H-NS is a nucleoid-structuring protein of the Pseudomonadota, and the sequence used as the target here may represent just one domain of it. The binding site spanned helices and adjoining loops, mixing charged and hydrophobic side chains.

Target sequence: MADIVTLKAICEELKLDPREARERLRAAASDPKANPELANSRKPRTPWQWVKGSNAEKEAKKVLWEPKK

Starting binder, a 126-residue nanobody: EVQLLESGGGLVQAGDSLRLSCAASGRTSSIYATGWFRQAPGKEREFVAAIMFSEDITYYADSVKGRFTISRDNAKNTVYLQMNSLKPEDTAIYYCAAIPKDYGGHANAEAAYAYWGQGTQVTVSS

Predicted structure:
């Protein structure tokens, strides 16, 4: 069974509001130059999820952990 | 509980390099991330760099990008801050801090850092 990481799990890990996290991921995926793996992982009609350890998961976590100004 | 101890500070000349160490002891398996903050006299403490342990995701303040590198040695429970091309503006007390598992926030959210070292002085002369 492949290990899958969902956005919900990452939000629990980082203590983030899932609604806000989805907005941030959507914005980041709109910049495939900066976030190519995250942009490639975007699928309509499915929740955000990734293979554990994938570059797309790492990009998603990096987007969500980004320092705030 | 977790205890953090910084070392490696000192007096150097502009352009020099230093490596700071942050040694963790206690319940070190409970650490999610380690960050470095610094405070110059009369200034607010500011974020420098952080590393998330699960993915080795790193972030840097704009003022240090390209010059400073955060890394870790899990076997030694130690996080490093390699500081290259030091400038007088880098003069400060440098603190390491740790986010425990079950805390949240962003890489620079000071409130998420529950454990703090006592600091090590870095002085960069011109």
């Amino acid at each position: 069974m492949a290990d899958i990481v969902t956005l919900k799990a990452i939000c629990e890990e980082l203590k983030l509001d899932p609604r806000e996290a989805r907005e941030r991921l959507r914005a980041a995926a709109s910049d495939p130059k900066a976030n190519p793996e995250l942009a490639n992982s975007r699928k309509p009609r499915t929740p955000w999820q990734w293979v554990k350890g994938s570059n797309a998961e790492k990009e998603a976590k990096k987007v969500l952990w980004e320092p705030k100004k | 509980e977790v205890q953090l101890l910084e070392s490696g500070g000192g007096l150097v000349q502009a352009g020099d390099s230093l490596r700071l160490s942050c040694a963790a002891s206690g319940r070190t398996s409970s650490i999610y991330a380690t960050g470095w903050f610094r405070q110059a006299p009369g200034k607010e403490r500011e974020f420098v760099a952080a590393i998330m342990f699960s993915e080795d995701i790193t972030y840097y303040a704009d003022s240090v990008k390209g010059r400073f590198t955060i890394s870790r040695d899990n076997a030694k429970n130690t996080v490093y801050l390699q500081m290259n091309s030091l400038k007088p503006e880098d003069t400060a007390i440098y603190y390491c801090a740790a986010i425990p598992k079950d805390y949240g926030g962003h890489a620079n959210a000071e409130a998420a850092y529950a454990y703090w070292g006592q600091g090590t002085q870095v002085t960069v002369s011109s």

Residues are numbered sequentially along each chain, not by an antibody scheme. The binder's CDR loops met the target mainly at E13 to L16 and E57 to K68. All structures and binding outcomes were predicted from modeled complexes, and none was measured. Each mutant was compared with the template, the best design up to that point, and all changes were made in the binder.

## A50G+I51V

In CDR2, A50 packed against the target's W65, while I51 only grazed it. Computed binding fell sharply, and the mutant could not be placed on the target with confidence. Losing the alanine methyl may have loosened the fit around W65, although this pair could not separate the two changes.

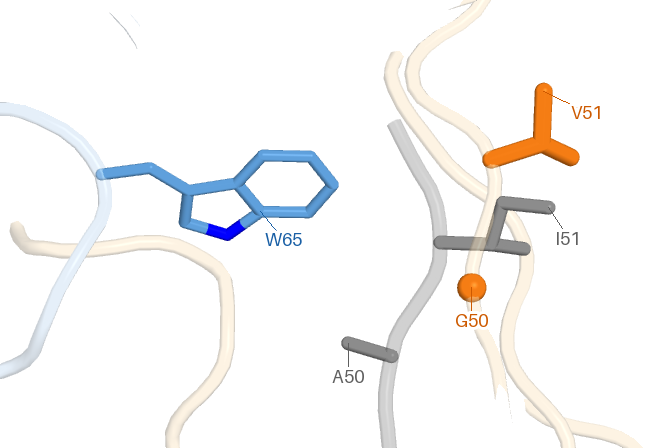
A50G+I51V beside target W65, with old side chains in gray, new ones in orange and target residues in blue. These views use one predicted model apiece and draw its polar contacts as dashes; the discussion ignores those that don't recur across predictions.

## I51V+E55K+G105N+A107P

I51 skimmed target W65, and E55 formed a salt bridge with target K61 while lying near E57. In CDR3, G105 and A107 made backbone hydrogen bonds to target L14 and W65, respectively. The predicted loss was large, with no reliable pose. Proline lacks an amide hydrogen and could have disrupted the backbone pairing, but any of the changes may have contributed.

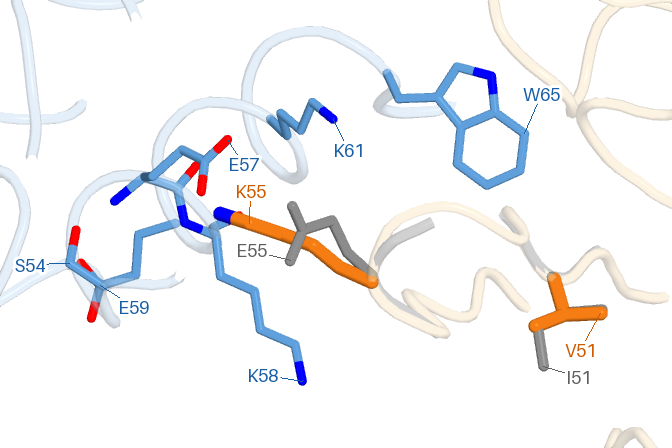
E55K and I51V laid onto the template's pose, near target E57, K58, K61 and W65.

## Y59I

Y59 in CDR2 lay against target K62, W65, E66 and P67 and hydrogen-bonded to the K62 backbone. Computed binding went up, and this mutant became the template. I59 kept the packing without the hydrogen bond, and binder M52 gained contact with target K61, while binder I57, T58 and D62 lost contacts. A compact hydrophobic side chain apparently fitted this surface better.

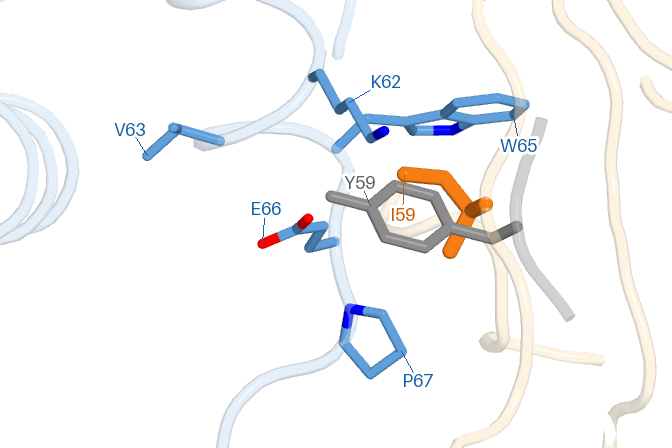
Y59I with target K62, W65, E66 and P67.

## Y103D

Y103 in CDR3 made only glancing contact with target E13 and K15. The change brought a predicted loss. D103 was just as peripheral, so the contacts did not explain the result.

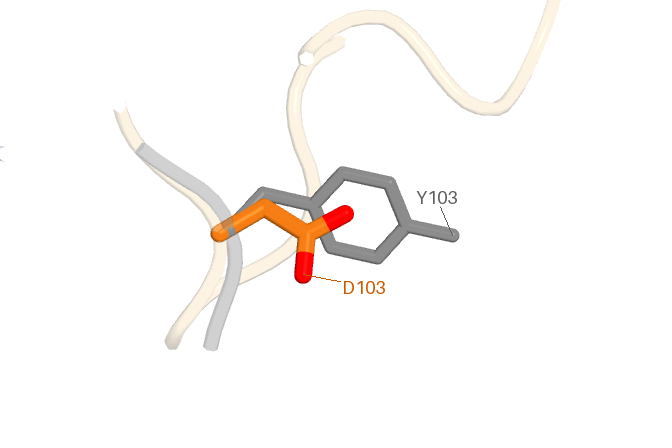
Y103D, with no target residue close enough to be drawn.

## I51V

I51, at the fringe of target W65, was now changed alone. Computed binding stayed about level, and the template was retained. V51 also just brushed W65, while binder H106 lost its packing on target E66. This tolerance suggested that A50G had caused the first mutant's loss, although the template had since changed.

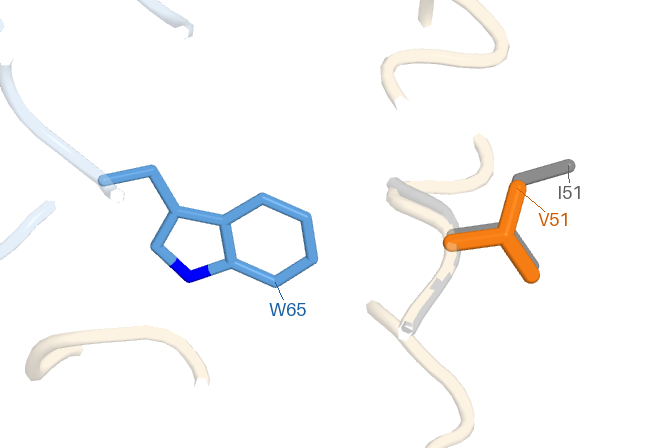
I51V beside target W65.

## M52L+N108D

M52 in CDR2 packed on target K61 and W65, and N108 in CDR3 rested on target P67. The pair gave a predicted gain and was carried forward. L52 now touched L14 and W65, while D108 stayed on P67. Binder S54 gained a hydrogen bond to target K61, and binder Y32 traded its earlier contacts for one to the target's E13 backbone. Leucine may have joined two hydrophobic groups, and aspartate may have suited the nearby lysines, but neither was tested alone.

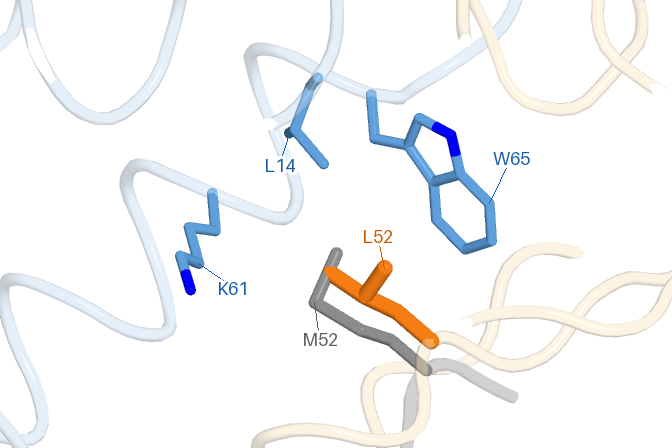
M52L with target L14, K61 and W65.

## T58I+G105R

T58 in CDR2 scarcely reached target K62, whereas the G105 backbone hydrogen-bonded to both L14 and W65 of the target. Computed binding dropped steeply, and no dependable pose emerged. An arginine side chain plausibly interfered with this close backbone approach, though T58I could not be excluded.

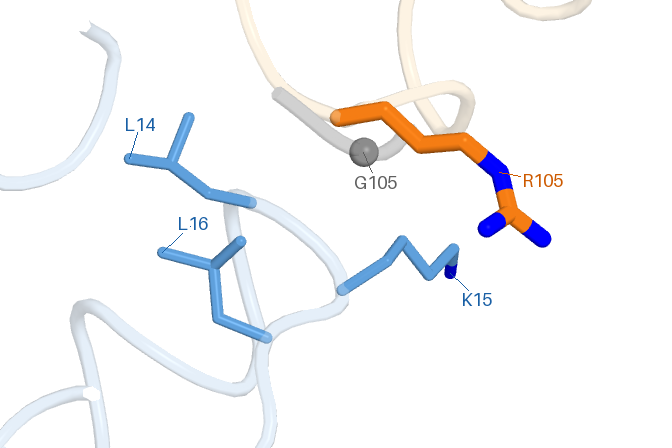
G105R with target L14, K15 and L16.

## G104Y+D108Y

G104 in CDR3 lay at the edge of target L14 and K15, and D108 packed on target P67. A large predicted loss followed, leaving the binding mode uncertain. Either aromatic ring might have crowded the loop or altered its shape.

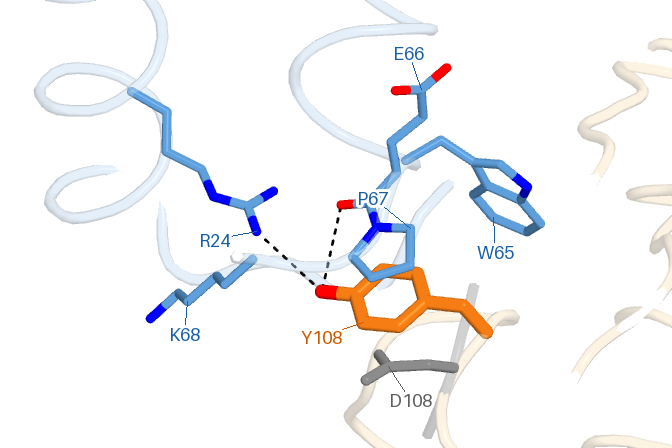
D108Y with target R24 and W65 to K68.

## E55Y+G104E

E55 packed on target K58 near the like-charged E57, and G104 lightly touched target L14 and K15. Computed binding went down markedly. Y55 packed on G53, E57 and K58 and hydrogen-bonded to G53 and E57, while E104 lay against K15. However, binder G105 lost both backbone hydrogen bonds, and binder H106 left target L16. Replacing the flexible G104 may have displaced CDR3 at a cost that the new contacts could not repay.

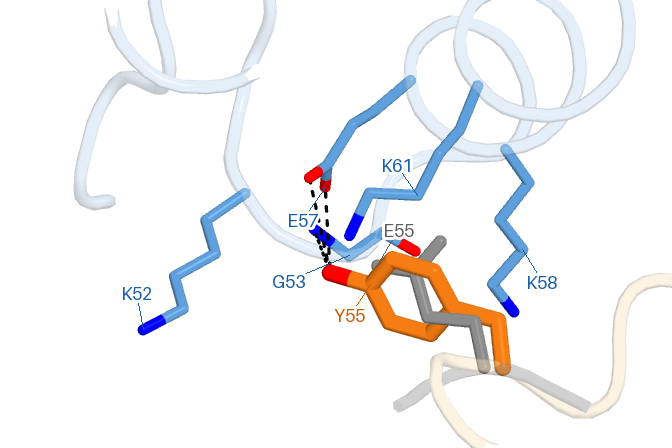
E55Y with target G53, E57, K58 and K61.

## D102E+G105F

D102 in CDR3 was marginal to target K15, and G105 held its backbone bonds to target L14 and W65. The predicted loss was severe, and the complex could not be modeled confidently. The added phenyl ring seemed a likelier cause than the conservative acidic swap.

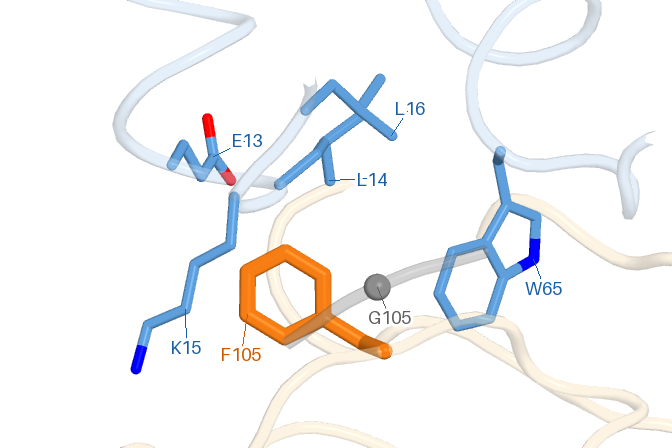
G105F with target E13 to L16 and W65.

## G105E

Here G105, the backbone partner of target L14 and W65, was replaced alone. Computed binding fell far below the template's, with no convincing pose. This one change was therefore sufficient, probably because the close fit or the backbone conformation at this position favored glycine.

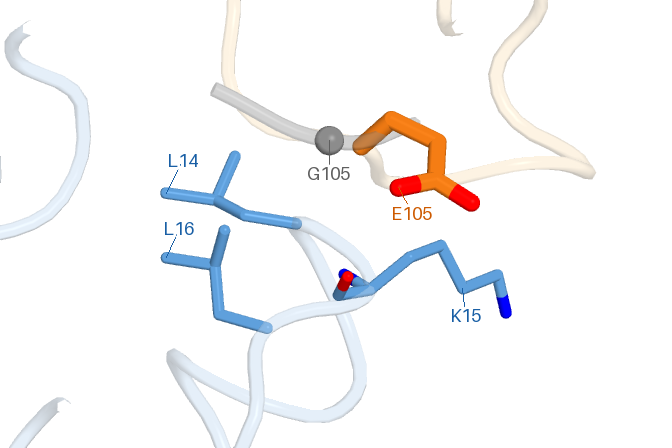
G105E laid onto the template's pose, near target L14, K15 and L16.

## L52M+P100A+D102G+H106Y

L52 packed on target L14 and W65, P100 had no lasting contact, and D102 grazed target K15. H106 packed on target L16 and K68 and hydrogen-bonded to the L64 and E66 backbone. Together the changes gave a predicted loss. M52 shifted from L14 to K61. Y106 kept L16 and bonded to target R24, but gave up K68 and both bonds to the backbone. Those missing bonds may have mattered, although no change was isolated.

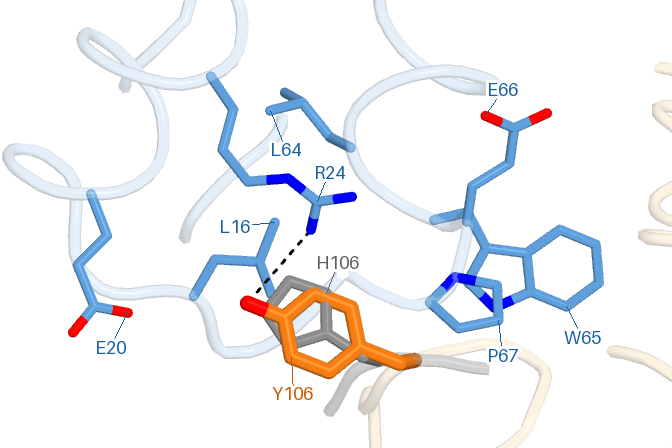
H106Y with target L16, R24, L64 and E66.

## A33T+L52D+T58I+D108F

A33 in CDR1 and L52 both packed on target W65, with L52 also reaching L14. T58 skirted target K62, and D108 lay on target P67. Computed binding declined greatly, and no trustworthy pose was found. Burying an aspartate between L14 and W65 would be costly, but three larger side chains arrived with it.

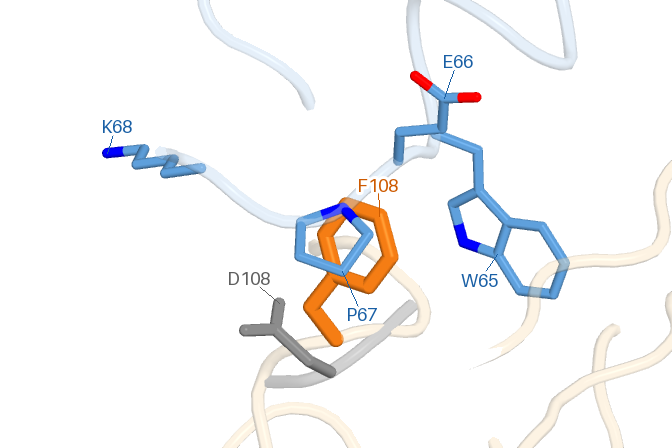
D108F laid onto the template's pose, near target W65 to K68.

## I57W+Y103E+H106A+A107V

I57 in CDR2 packed on target K61 and K62, and Y103 brushed target K15. H106 engaged target L16, L64, E66 and K68, while A107 packed and paired its backbone with target W65. The outcome was a large predicted loss without a well-defined complex. Removing the histidine's bonds and adding bulk at two packed positions were both plausible causes.

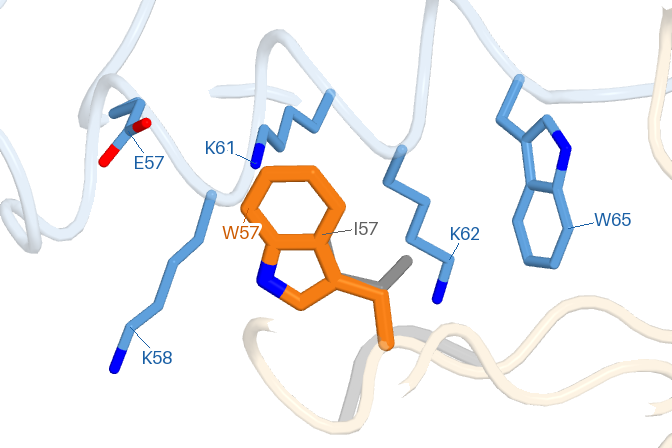
I57W laid onto the template's pose, near target K58, K61, K62 and W65.

## Y32L+E55R+I99L+D102N

Y32 in CDR1 hydrogen-bonded to the target's E13 backbone, and E55 lay on target K58 close to E57. I99 and D102 only grazed target W65 and K15, respectively. Computed binding rose, and all four changes entered the template. R55 formed a salt bridge with E57, hydrogen-bonded to the backbone of target G53 and S54, and packed on G53 and K58. L32 packed on E13, and the other two stayed peripheral. Turning charge repulsion into attraction was the most apparent explanation, though it was not tested separately.

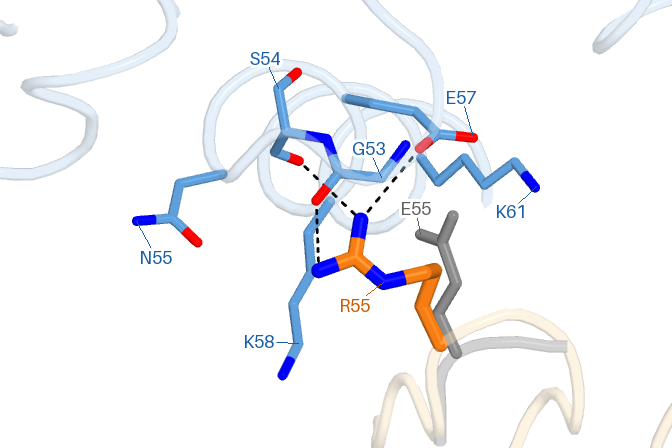
E55R with target G53, S54, E57 and K58.

## A50Q

The methyl group of A50 sat against target W65. Its replacement caused a large predicted loss, and the pose became uncertain. Glutamine was probably too long for the space beside the indole ring.

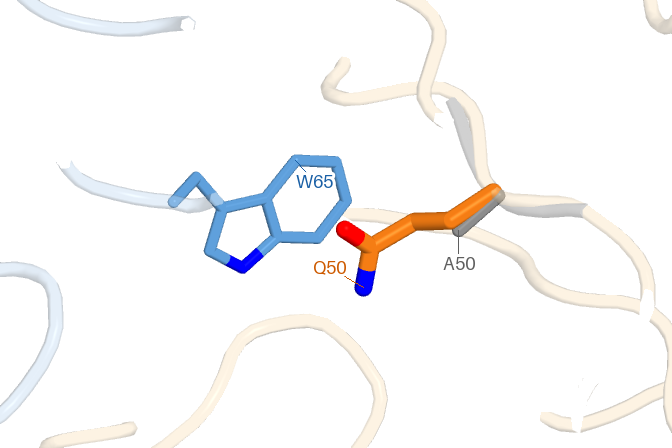
A50Q laid onto the template's pose, beside target W65.

## L32M+A50D+R55Y+G105D

L32 packed on target E13 and A50 on target W65. R55 was salt-bridged to target E57, and G105 made backbone bonds to target L14 and W65. Computed binding went down, though a pose was retained. M32 moved to L14, and D50 packed on and hydrogen-bonded to W65, suggesting that a short side chain could fit there. Y55 replaced the salt bridge with a hydrogen bond, and D105 lost both backbone bonds. These forfeited interactions may together have explained the decline.

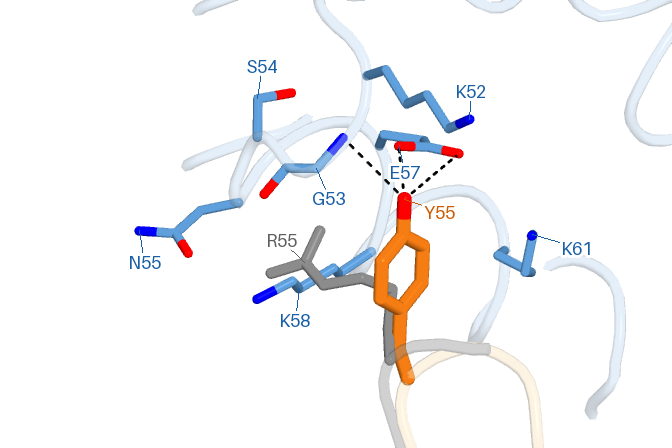
R55Y with target G53, S54, E57, K58 and K61.

## I59Y

I59, packed on target K62, W65, E66 and P67, was returned to the original tyrosine. The predicted loss was large. Y59 kept the other contacts but no longer packed on W65 or made its original hydrogen bond. Isoleucine was thus preferred in two backgrounds, presumably for its shape.

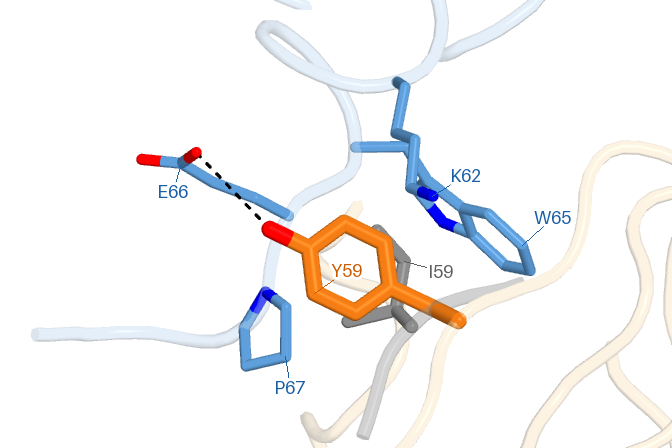
I59Y with target K62, W65, E66 and P67.

## S54R

The binder's S54, in CDR2, hydrogen-bonded to target K61. Computed binding went down sharply, and no pose could be assigned with confidence. Arginine probably removed that bond while placing a bulky positive group beside the lysine.

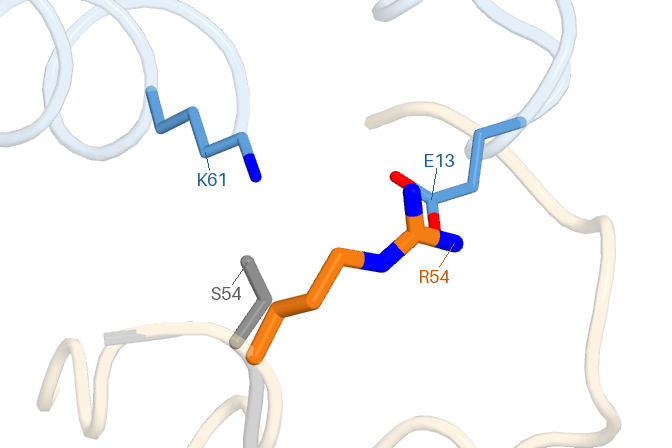
S54R laid onto the template's pose, near target E13 and K61.

## The resulting design

The best design overall carried Y32L+M52L+E55R+Y59I+I99L+D102N+N108D. Its computed binding was far above that of the starting nanobody, and its interface was predicted with confidence.

Final sequence: EVQLLESGGGLVQAGDSLRLSCAASGRTSSILATGWFRQAPGKEREFVAAILFSRDITIYADSVKGRFTISRDNAKNTVYLQMNSLKPEDTAIYYCAALPKNYGGHADAEAAYAYWGQGTQVTVSS

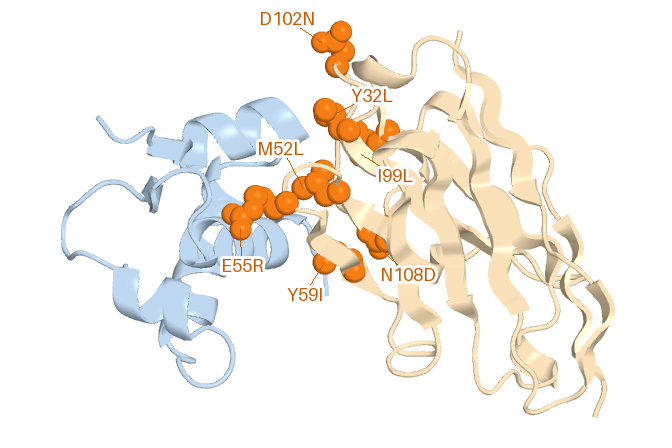
The whole final complex, with the target in pale blue, the binder in pale orange and side chains that differ from the start as orange spheres.

The predictions favored a close, largely aliphatic surface around the target's W65: alanine at binder positions 33, 50 and 107, leucine at 52 and isoleucine at 59. Single changes supported A50 and I59 most directly. In CDR3, the favored arrangement relied on backbone hydrogen bonds, from G105 to target L14 and W65, from A107 to W65, and from H106 to the L64 and E66 backbone.

Around this core, the models favored a small polar residue at binder position 54 facing target K61, arginine at 55 facing target E57, and isoleucine at 57 along the target's lysines. The evidence for R55, as for L32 and D108, came only from combined changes.

The changes to avoid were any replacement of G105, a long side chain or probably glycine at 50, arginine at 54, tyrosine at 59 and aspartate at 103. Replacing G104 or H106 also accompanied predicted losses, though never in isolation. Added contacts elsewhere did not rescue computed binding in mutants that had lost the CDR3 hydrogen bonds to the target's backbone.